Substitutions in an antibody designed against antitoxin HicB

Target, the bacterial antitoxin HicB: MNIAYSYTVEPQPEGGYLVQFVDLEEAFTEGETLEQAAFLAAEVLTGVLALRLERGEDVPPPSPAEGRPVAVPDAPVQAALLVRFAQQGKPLSELARAMGTSWPAAQRLTRPGNPTLKQLERAAAALGKRLVLALE

Starting antibody, with heavy (HC) and light (LC) chains each numbered sequentially: VH: QVQLVQSGAEVKKPGASVKVSCKASGYTFTGSLMEWVRQAPRQGLEWMGEIEPKYGDARLNQKFKDRVTMTRDTSTSTVYMELSSLRSEDTAVYYCARLGPPGGREYWGQGTLVTVSS VL: DIVMTQTPLSLSVTPGQPASISCRSSQSLDSDDGDIDLYWYLHKPGQPPQLLIYEASNRASGVPDRFSGSGSGTDFTLKISRVEAEDVGVYYCMQTGARSSTFGGGTKVEIK

Predicted structure:
């Protein structure tokens, strides 16, 4: 699964570029240049996703980009979303049981944090997935 | 702002049941675990169990498993703890608590005094 | 269930002096992935419990830096570097595991 969210970029009459994420209504920003807009898009995406995850709110999976630019959130948010999307449709009790851990420990994996690589790998295996790491 | 508001104090006779409610507001009710903890007079804290509000599944302290039921109503954002076959030893203040993120605040209800006396 | 044993049962501390509270579990709380679900709470009469330390050594939000936790395996310690009047109350350790959560018996901290 690829954690990349698409956004629209709209030039503004007063100058600059408005960013609006397709899947996240509260995720918007603007930059003076396209390069700055893309940088700020990644920052606002991380902030919005982190806040939703901390609150236990639903996070929609990324819709197809359809030619739009995409942004990727910071690694703690990516890790939390990978677990959460793989878990979708399953109670936290099932994840905790499959990992042999407490319910609060399983819940922490669905929220931004700094889990160990072994912990993420164990969570992936418990969810019937294989953890694959890549640098791009 | 997160709030957990519990039902009022109750006086019960031995052998009866009590159902304590905990109404949540200020956050997404289905997004966090809810805990139940009690403290009898002059005694320590005792974990009773926890519930996952989204699915309604609960993990109960084995000591109480035959006597405790935890449920919720997602339409009212309320969790319930019911303790049956009450004994005088069940006299305690009962708390609900919402688990937060790592390092975040836990939020606790105000407590519900349940008194069991003949 | 995992039994949590606290020592001492009570402490009487001169203001400004350090305090140290021990908690011992009947089984190791270490996990295969290095996670330790050990918590410290302060409970004052008439108030709900307050989380101080999570995962053995991390201070909860808003907790003063005079509180610190340490330990692993079966042995854990809460330290207060300089006890203040508002630190009076009963301190509890708690473990959270796959089967259950259990509290220690508590340590009462008073000011001399």
């Amino acid at each position: 699964m690829n954690i990349a969210y698409s956004y629209t970029v709209e030039p503004q009459p007063e100058g600059g570029y408005l960013v609006q994420f397709v899947d996240l209504e509260e995720a918007f920003t603007e930059g003076e240049t396209l390069e700055q807009a893309a940088f700020l898009a990644a920052e606002v995406l991380t902030g919005v996703l982190a806040l939703r995850l901390e609150r236990g709110e639903d996070v929609p999976p990324p819709s197809p980009a359809e030619g739009r630019p995409v942004a990727v959130p910071d690694a703690p948010v990516q890790a939390a979303l990978l677990v959460r999307f793989a878990q979708q449709g399953k109670p936290l009790s099932e994840l905790a049981r499959a990992m042999g851990t407490s319910w609060p420990a399983a819940q922490r994996l669905t929220r931004p944090g700094n889990p160990t690589l072994k912990q993420l790998e164990r969570a992936a295996a418990a969810l019937g997935k294989r953890l694959v790491l890549a640098l791009e | 702002q997160v709030q957990l508001v519990q039902s009022g104090a109750e006086v019960k006779k031995p052998g009866a049941s009590v159902k304590v409610s905990c109404k949540a507001s200020g956050y997404t009710f289905t997004g966090s675990l809810m805990e139940w903890v009690r403290q009898a007079p002059r005694q320590g804290l005792e974990w009773m169990g926890e519930i996952e509000p989204k699915y309604g599944d609960a993990r109960l302290n084995q000591k109480f498993k035959d006597r405790v039921t935890m449920t919720r109503d997602t339409s009212t954002s309320t969790v319930y703890m019911e303790l049956s076959s009450l004994r005088s030893e069940d006299t305690a203040v009962y708390y609900c608590a919402r688990l937060g993120p790592p390092g975040g605040r836990e939020y606790w209800g105000q407590g519900t005094l349940v008194t069991v006396s003949s | 269930d995992i039994v949590m044993t606290q020592t001492p049962l009570s402490l009487s501390v001169t203001p400004g002096q350090p305090a140290s509270i021990s908690c011992r579990s009947s089984q190791s709380l270490d996990s295969d992935d290095g996670d330790i679900d050990l918590y410290w709470y302060l409970h004052k009469p008439g108030q709900p419990p307050q989380l101080l330390i999570y995962e053995a050594s991390n201070r909860a939000s808003g907790v003063p830096d005079r509180f610190s936790g340490s330990g692993s395996g079966t042995d854990f310690t809460l330290k207060i570097s300089r006890v203040e009047a508002e630190d009076v109350g009963v301190y509890y350790c708690m473990q959270t595991g796959a089967r259950s959560s259990t509290f220690g018996g508590g340590t009462k901290v008073e000011i001399k």

Every structure and binding outcome here comes from computation rather than experiment.

1. HC Asp57 hydrogen-bonds to target Ser93, and both it and HC Arg59 rest against target Trp103. With HC p.Asp57Val and p.Arg59Val, is the antibody predicted to hold on as well as before? No, it is expected to hold on less well, so the starting design stays. No reliable binding arrangement emerges. Two short, nonpolar valines may be unable to replace those contacts, though their effects cannot be separated.

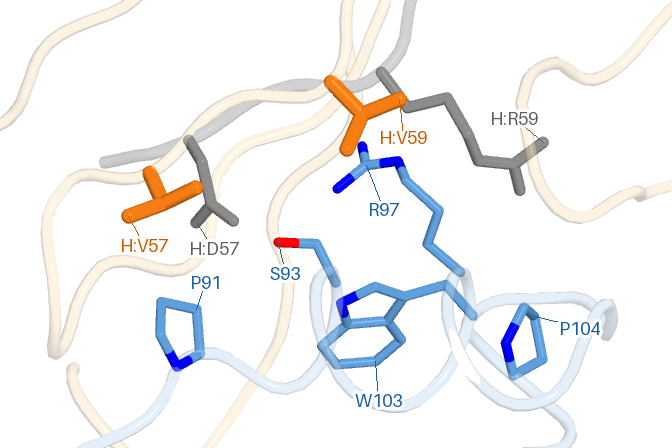
HC p.Asp57Val and p.Arg59Val, with old side chains gray, new ones orange, and target residues, including Ser93 and Trp103, blue. These views use one predicted model apiece and draw its polar contacts as dashes; some don't hold up in repeat predictions, and the text doesn't count them.

2. LC Gly97 only grazes target Ser102. Does LC p.Gly97His favour predicted binding or disfavour it? It disfavours it and is dropped. The variant cannot be placed confidently on the target, so crowding by the histidine ring is only a possible explanation.

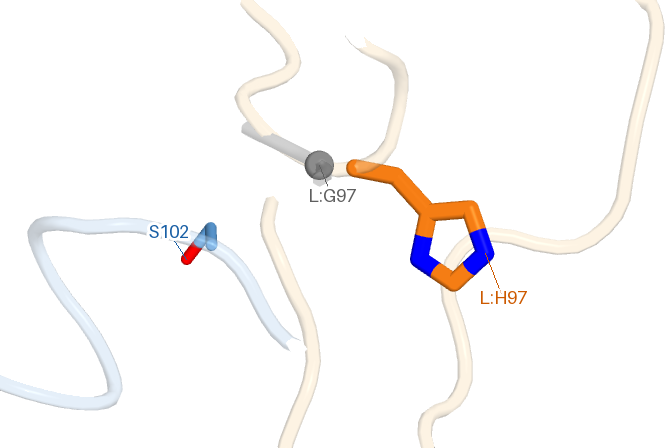
LC p.Gly97His beside target Ser102.

3. HC Leu99 lies against target Pro104, and HC Gly100 brushes target Gln107. Do HC p.Leu99Tyr and p.Gly100Leu tighten the modelled grip? Seemingly not; it stays similar, and neither is kept. The tyrosine retains the proline contact and hydrogen-bonds to target Arg108, while the new leucine meets target Arg111. Hydrogen bonds lost elsewhere, including that from HC Ser32 to target Arg111, may offset these gains.

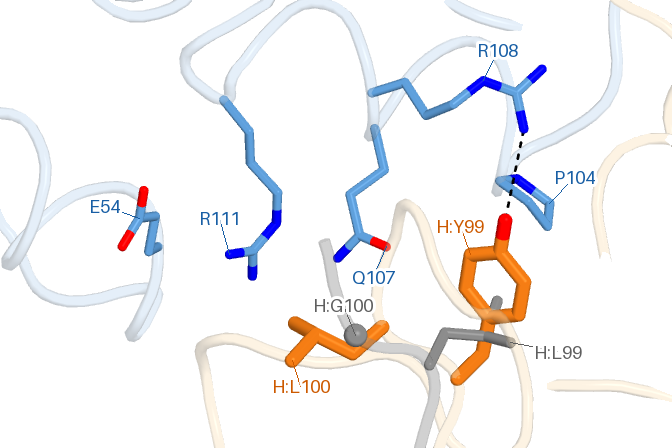
HC p.Leu99Tyr and p.Gly100Leu with target Pro104, Gln107, Arg108 and Arg111.

4. HC Ser32, in the first heavy-chain binding loop, hydrogen-bonds to target Arg111. Does the HC p.Ser32Phe variant still hold on as well? Yes, and it is predicted to hold far better, becoming the best design so far. The phenylalanine gives up that bond and settles against target Arg55. An aromatic face suits arginine's flat, charged end and hydrocarbon stem, which probably outweighs the polar contacts lost here and elsewhere.

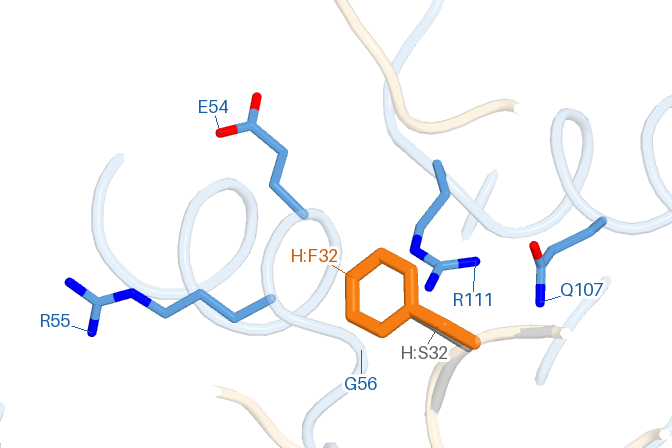
HC p.Ser32Phe with target Arg55 and Arg111.

5. HC Glu52 contacts target Pro91 and Leu92, hydrogen-bonding to the latter's backbone, while LC Asp32 hardly reaches target Lys118 and Arg122. Do HC p.Glu52Tyr and LC p.Asp32Tyr favour modelled binding or disfavour it? They strongly disfavour it and are discarded. There is no dependable structure to inspect. A bulky ring may fit poorly where a carboxylate met the target's backbone, but the LC substitution could also contribute.

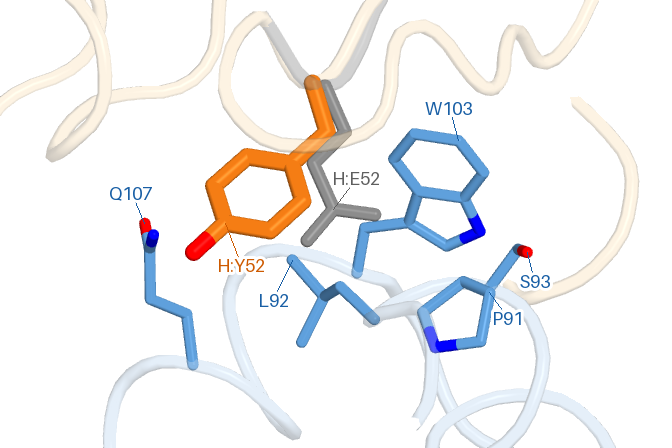
HC p.Glu52Tyr near target Pro91, Leu92 and Ser93.

6. LC Gly34 has no lasting target contact, and LC Tyr39 now only skims target Arg108. Do LC p.Gly34Tyr and p.Tyr39Asn give a tighter hold? Seemingly not; the predicted grip is similar, and the pair is left behind. The new tyrosine lies against target Met99, Thr101 and Arg122, hydrogen-bonding to the methionine's backbone and to the arginine. The asparagine finds no steady partner. The added contacts alone do not explain this level result.

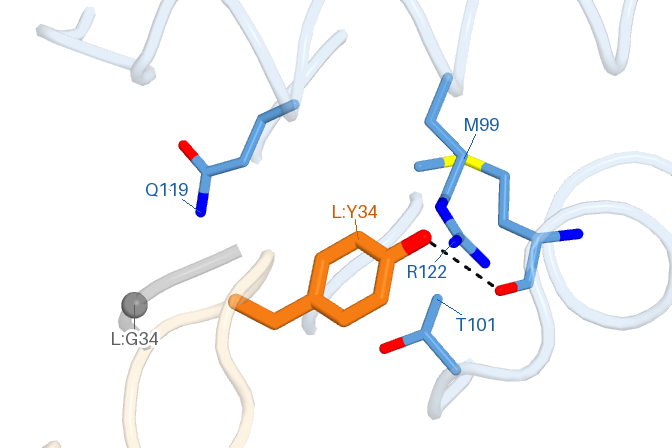
LC p.Gly34Tyr with target Met99, Thr101 and Arg122.

7. HC Arg59 leans on target Trp103, while LC Asp35 forms a salt bridge with target Arg108 and a hydrogen bond with target Gln119. With HC p.Arg59Lys and LC p.Asp35Ile, is the predicted hold as good as before? Yes, and even better, so both carry forward. The lysine keeps the tryptophan contact. The isoleucine rests against target Arg108, which gains a salt bridge from LC Asp33 and loses one from LC Glu55. Mixed nonpolar and acidic surroundings may suit this arginine, though neither substitution is tested alone.

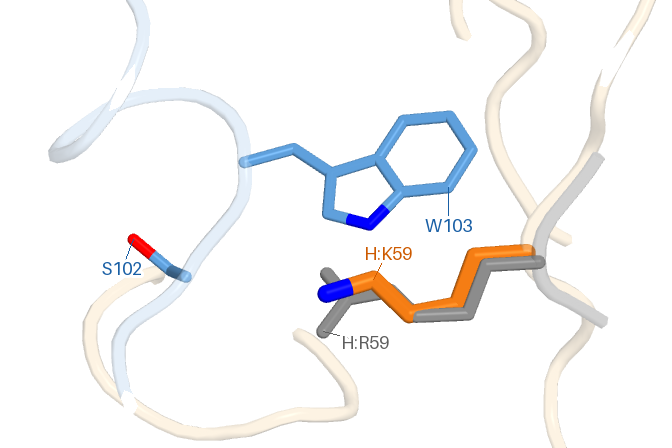
HC p.Arg59Lys beside target Ser102 and Trp103.

8. HC Tyr55 covers the target loop of Gly89, Lys90 and Pro91, and HC Asp57 bonds to target Ser93 while touching Trp103. Do HC p.Tyr55Ile and p.Asp57Ile favour predicted binding or disfavour it? They disfavour it heavily, and neither stays. HC Ile55 reaches only the proline, and HC Ile57 scarcely meets the tryptophan. Reduced loop coverage and the loss of a polar partner for the serine are likely costs, despite new hydrogen bonds elsewhere.

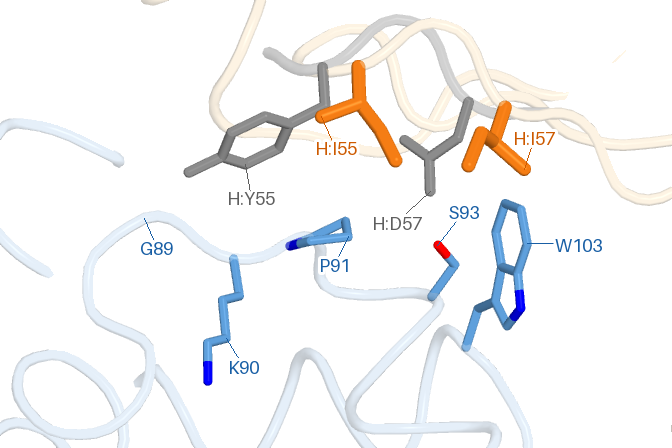
HC p.Tyr55Ile and p.Asp57Ile with target Gly89, Lys90, Pro91, Ser93 and Trp103.

9. HC Thr28 sits against target Gly56 and Glu57, and HC Glu52 bonds to the backbone of target Leu92. Do HC p.Thr28Ser and p.Glu52Val tighten the grip? Seemingly not; the computed grip loosens greatly, and both are dropped. The serine hydrogen-bonds to the backbone of target Gly56, while the valine makes only nonpolar contacts with target Leu92 and Trp103. Removing the acidic group may be costly, as may losing threonine's packing.

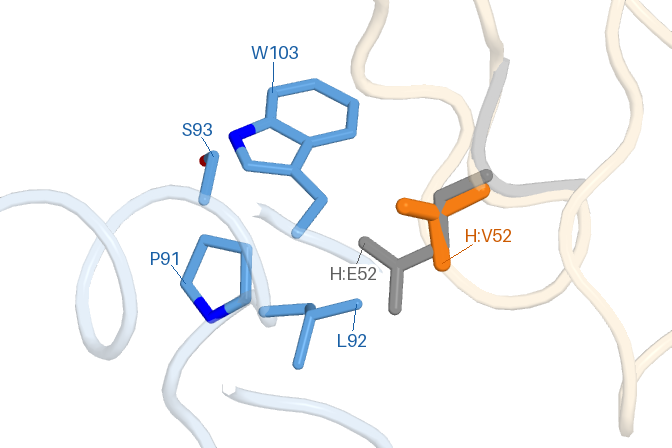
HC p.Glu52Val with target Leu92 and Trp103.

10. HC Lys59 contacts target Trp103, whereas HC Pro102 has no consistent target partner. With HC p.Lys59Arg and p.Pro102Gly, is the antibody expected to hold on as well? Yes, about as well, so the best design so far is unchanged. The arginine meets the same tryptophan, and the glycine makes no steady contact. Either long, positive side chain apparently suits that ring.

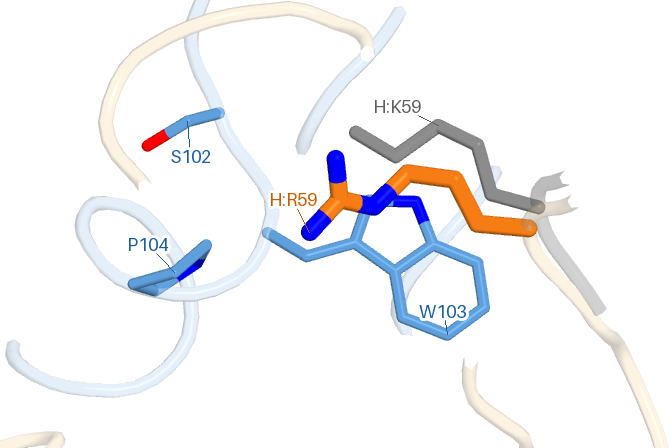
HC p.Lys59Arg near target Trp103 and Pro104.

11. HC Phe32 touches target Arg55 and Arg111, HC Glu52 bonds to target Leu92, and HC Tyr55 spans target Gly89 to Pro91. Do HC p.Phe32Tyr, p.Glu52Val and p.Tyr55Asn favour computed binding or disfavour it? They disfavour it, and none is retained. The new tyrosine keeps target Arg55 and bonds to the backbone of target Glu54. However, the valine again offers only nonpolar contact, and the asparagine hardly reaches the loop. Those two changes plausibly outweigh the added bond.

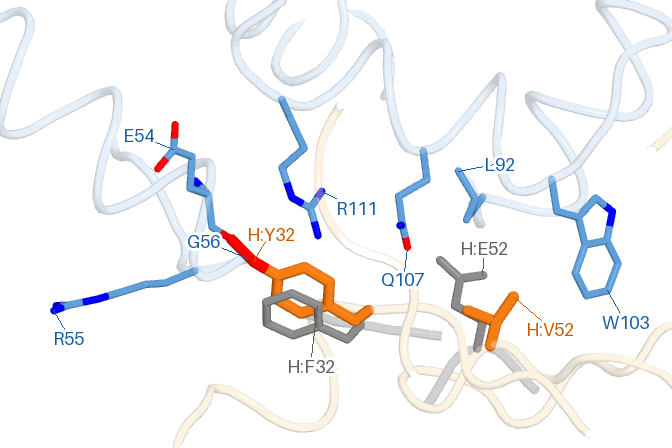
HC p.Phe32Tyr and p.Glu52Val with target Glu54, Arg55, Leu92 and Trp103.

12. HC Tyr55 lies along target Gly89 to Pro91, HC Lys59 meets target Trp103, and LC Asp37 pairs with target Arg108. Do HC p.Tyr55His, HC p.Lys59Arg and LC p.Asp37Glu strengthen the predicted hold? Seemingly not; it stays similar, and the set is not adopted. The histidine bonds to the backbone of target Gly89 and still covers Lys90 and Pro91. The arginine keeps the tryptophan contact, and the glutamate keeps the salt bridge while bonding to target Ser102. Each largely preserves its predecessor's role, which probably explains the tie.

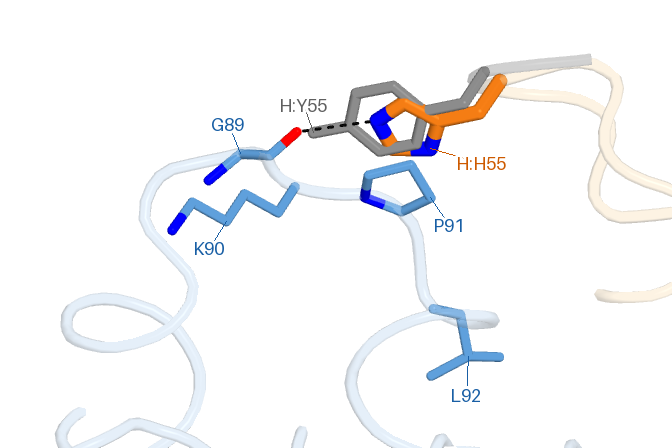
HC p.Tyr55His with target Gly89, Lys90 and Pro91.

13. HC Tyr55 still covers that target loop, and HC Pro102 still lacks a steady partner. With HC p.Tyr55His and p.Pro102Gly, is the modelled hold as good as before? Yes, and even better, making this the best design so far. The histidine again bonds to the backbone of target Gly89, and HC Lys54 gains a salt bridge with target Asp58. The glycine has no stable contact but may let its loop adjust. Both substitutions appeared in level rounds, so the benefit may depend on their context.

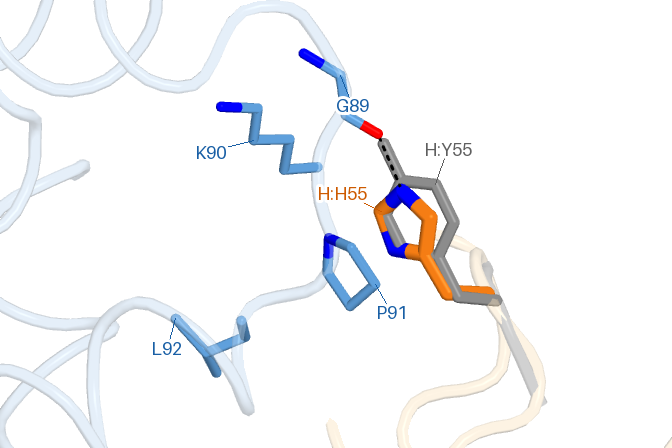
HC p.Tyr55His beside target residues Gly89 to Leu92.

14. HC Ala58 grazes target Trp103, HC Gly100 has no steady contact, and LC Gly97 brushes target Ser102. Do HC p.Ala58Tyr, HC p.Gly100Arg and LC p.Gly97Asp favour predicted binding or disfavour it? They favour it, and all carry forward. The new residues only skim target Trp103, Gln107 and Ser102, respectively. Elsewhere, HC Thr28 bonds to the backbone of target Arg55, the HC Gly31 backbone bonds to target Gln107, and HC Pro101 meets target Arg111. The gain may come indirectly from repositioned loops, and no single substitution can be credited.

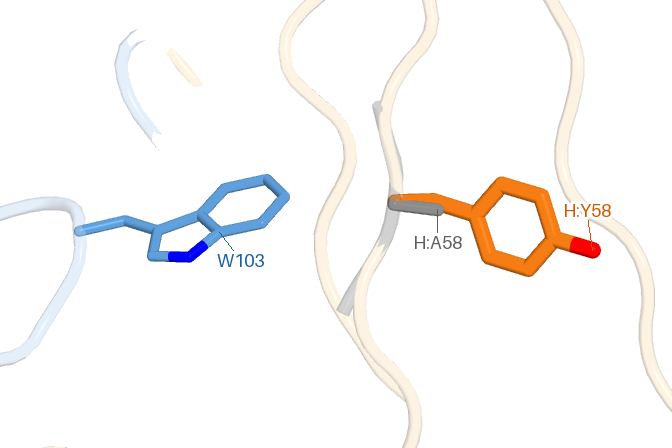
HC p.Ala58Tyr beside target Trp103.

15. HC Glu52 bonds to the backbone of target Leu92, HC Tyr58 lightly touches target Trp103, and HC Arg105 has no regular target partner. Do HC p.Glu52Asp, p.Tyr58Ser and p.Arg105Met tighten the computed grip? Seemingly not; it stays similar, and none is kept. The aspartate trades the backbone bond for contact with target Trp103, while the other two positions remain peripheral. Acidic character at HC position 52 may therefore matter more than that particular bond.

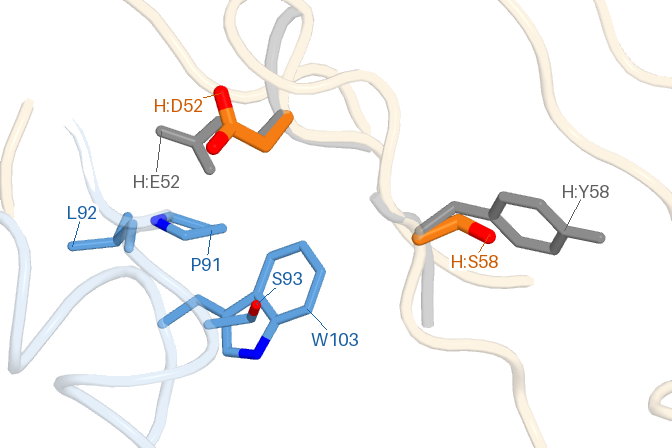
HC p.Glu52Asp and p.Tyr58Ser with target Leu92 and Trp103.

16. HC Thr28 bonds to the backbone of target Arg55 and touches Gly56 and Glu57. HC Lys59 meets target Trp103, and the HC Gly102 backbone now bonds to target Arg108. With HC p.Thr28Val, p.Lys59Tyr and p.Gly102Tyr, does the antibody hold on as well? No, it is predicted to hold on less well, and the set is dropped. The replacements rest against target Gly56, Trp103 and Arg108, respectively, but both hydrogen bonds disappear, as does a salt bridge from LC Glu55 to target Arg108. The new contacts probably fail to repay those losses.

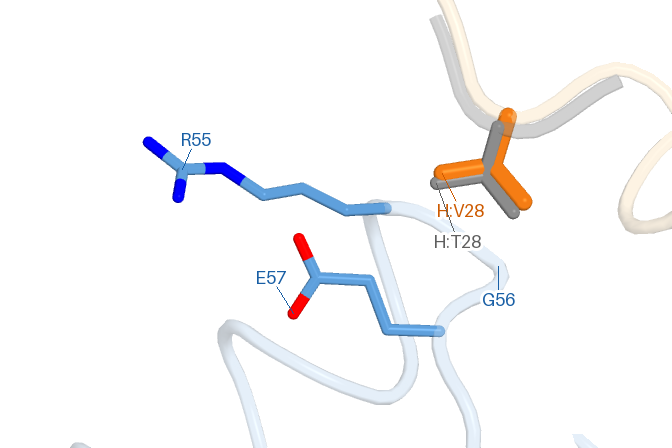
HC p.Thr28Val with target Arg55, Gly56 and Glu57.

The best design overall comes from round 14 and is predicted to bind far better than the start, with a confidently modelled interface. It carries HC p.Ser32Phe, p.Tyr55His, p.Ala58Tyr, p.Arg59Lys, p.Gly100Arg and p.Pro102Gly, plus LC p.Asp35Ile and p.Gly97Asp.

Its sequence: VH: QVQLVQSGAEVKKPGASVKVSCKASGYTFTGFLMEWVRQAPRQGLEWMGEIEPKHGDYKLNQKFKDRVTMTRDTSTSTVYMELSSLRSEDTAVYYCARLRPGGGREYWGQGTLVTVSS VL: DIVMTQTPLSLSVTPGQPASISCRSSQSLDSDDGIIDLYWYLHKPGQPPQLLIYEASNRASGVPDRFSGSGSGTDFTLKISRVEAEDVGVYYCMQTDARSSTFGGGTKVEIK

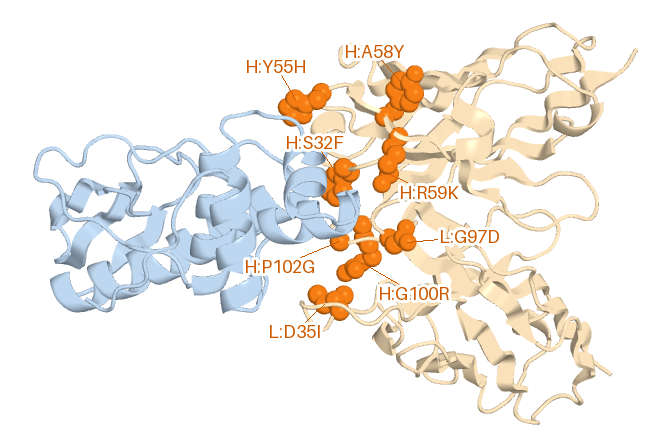
The whole final complex, with the target pale blue, the binder pale orange, and side chains that differ from the start as orange spheres.

The predictions most clearly favour phenylalanine at HC position 32, against target Arg55, the only gain traced to one substitution. Along target Gly89 to Ser93, they favour an acid at HC 52, a hydrogen-bonding ring such as histidine or tyrosine at HC 55, and aspartate at HC 57. Target Trp103 and Pro104 are covered by nonpolar HC Leu33 and Leu99, with lysine or arginine at HC 59. Target Arg108 appears suited to the acids LC Asp33, Asp37 and Glu55, together with nonpolar LC Ile35 and the backbone of HC Gly102.

The predictions disfavour histidine at LC 97. Less certainly, because these substitutions came in groups, they also argue against valine or tyrosine at HC 52, isoleucine or asparagine at HC 55, branched nonpolar residues at HC 57, and replacing HC Thr28. They favour preserving these matched polar and nonpolar contacts, since extra contacts alone do not reliably improve modelled binding.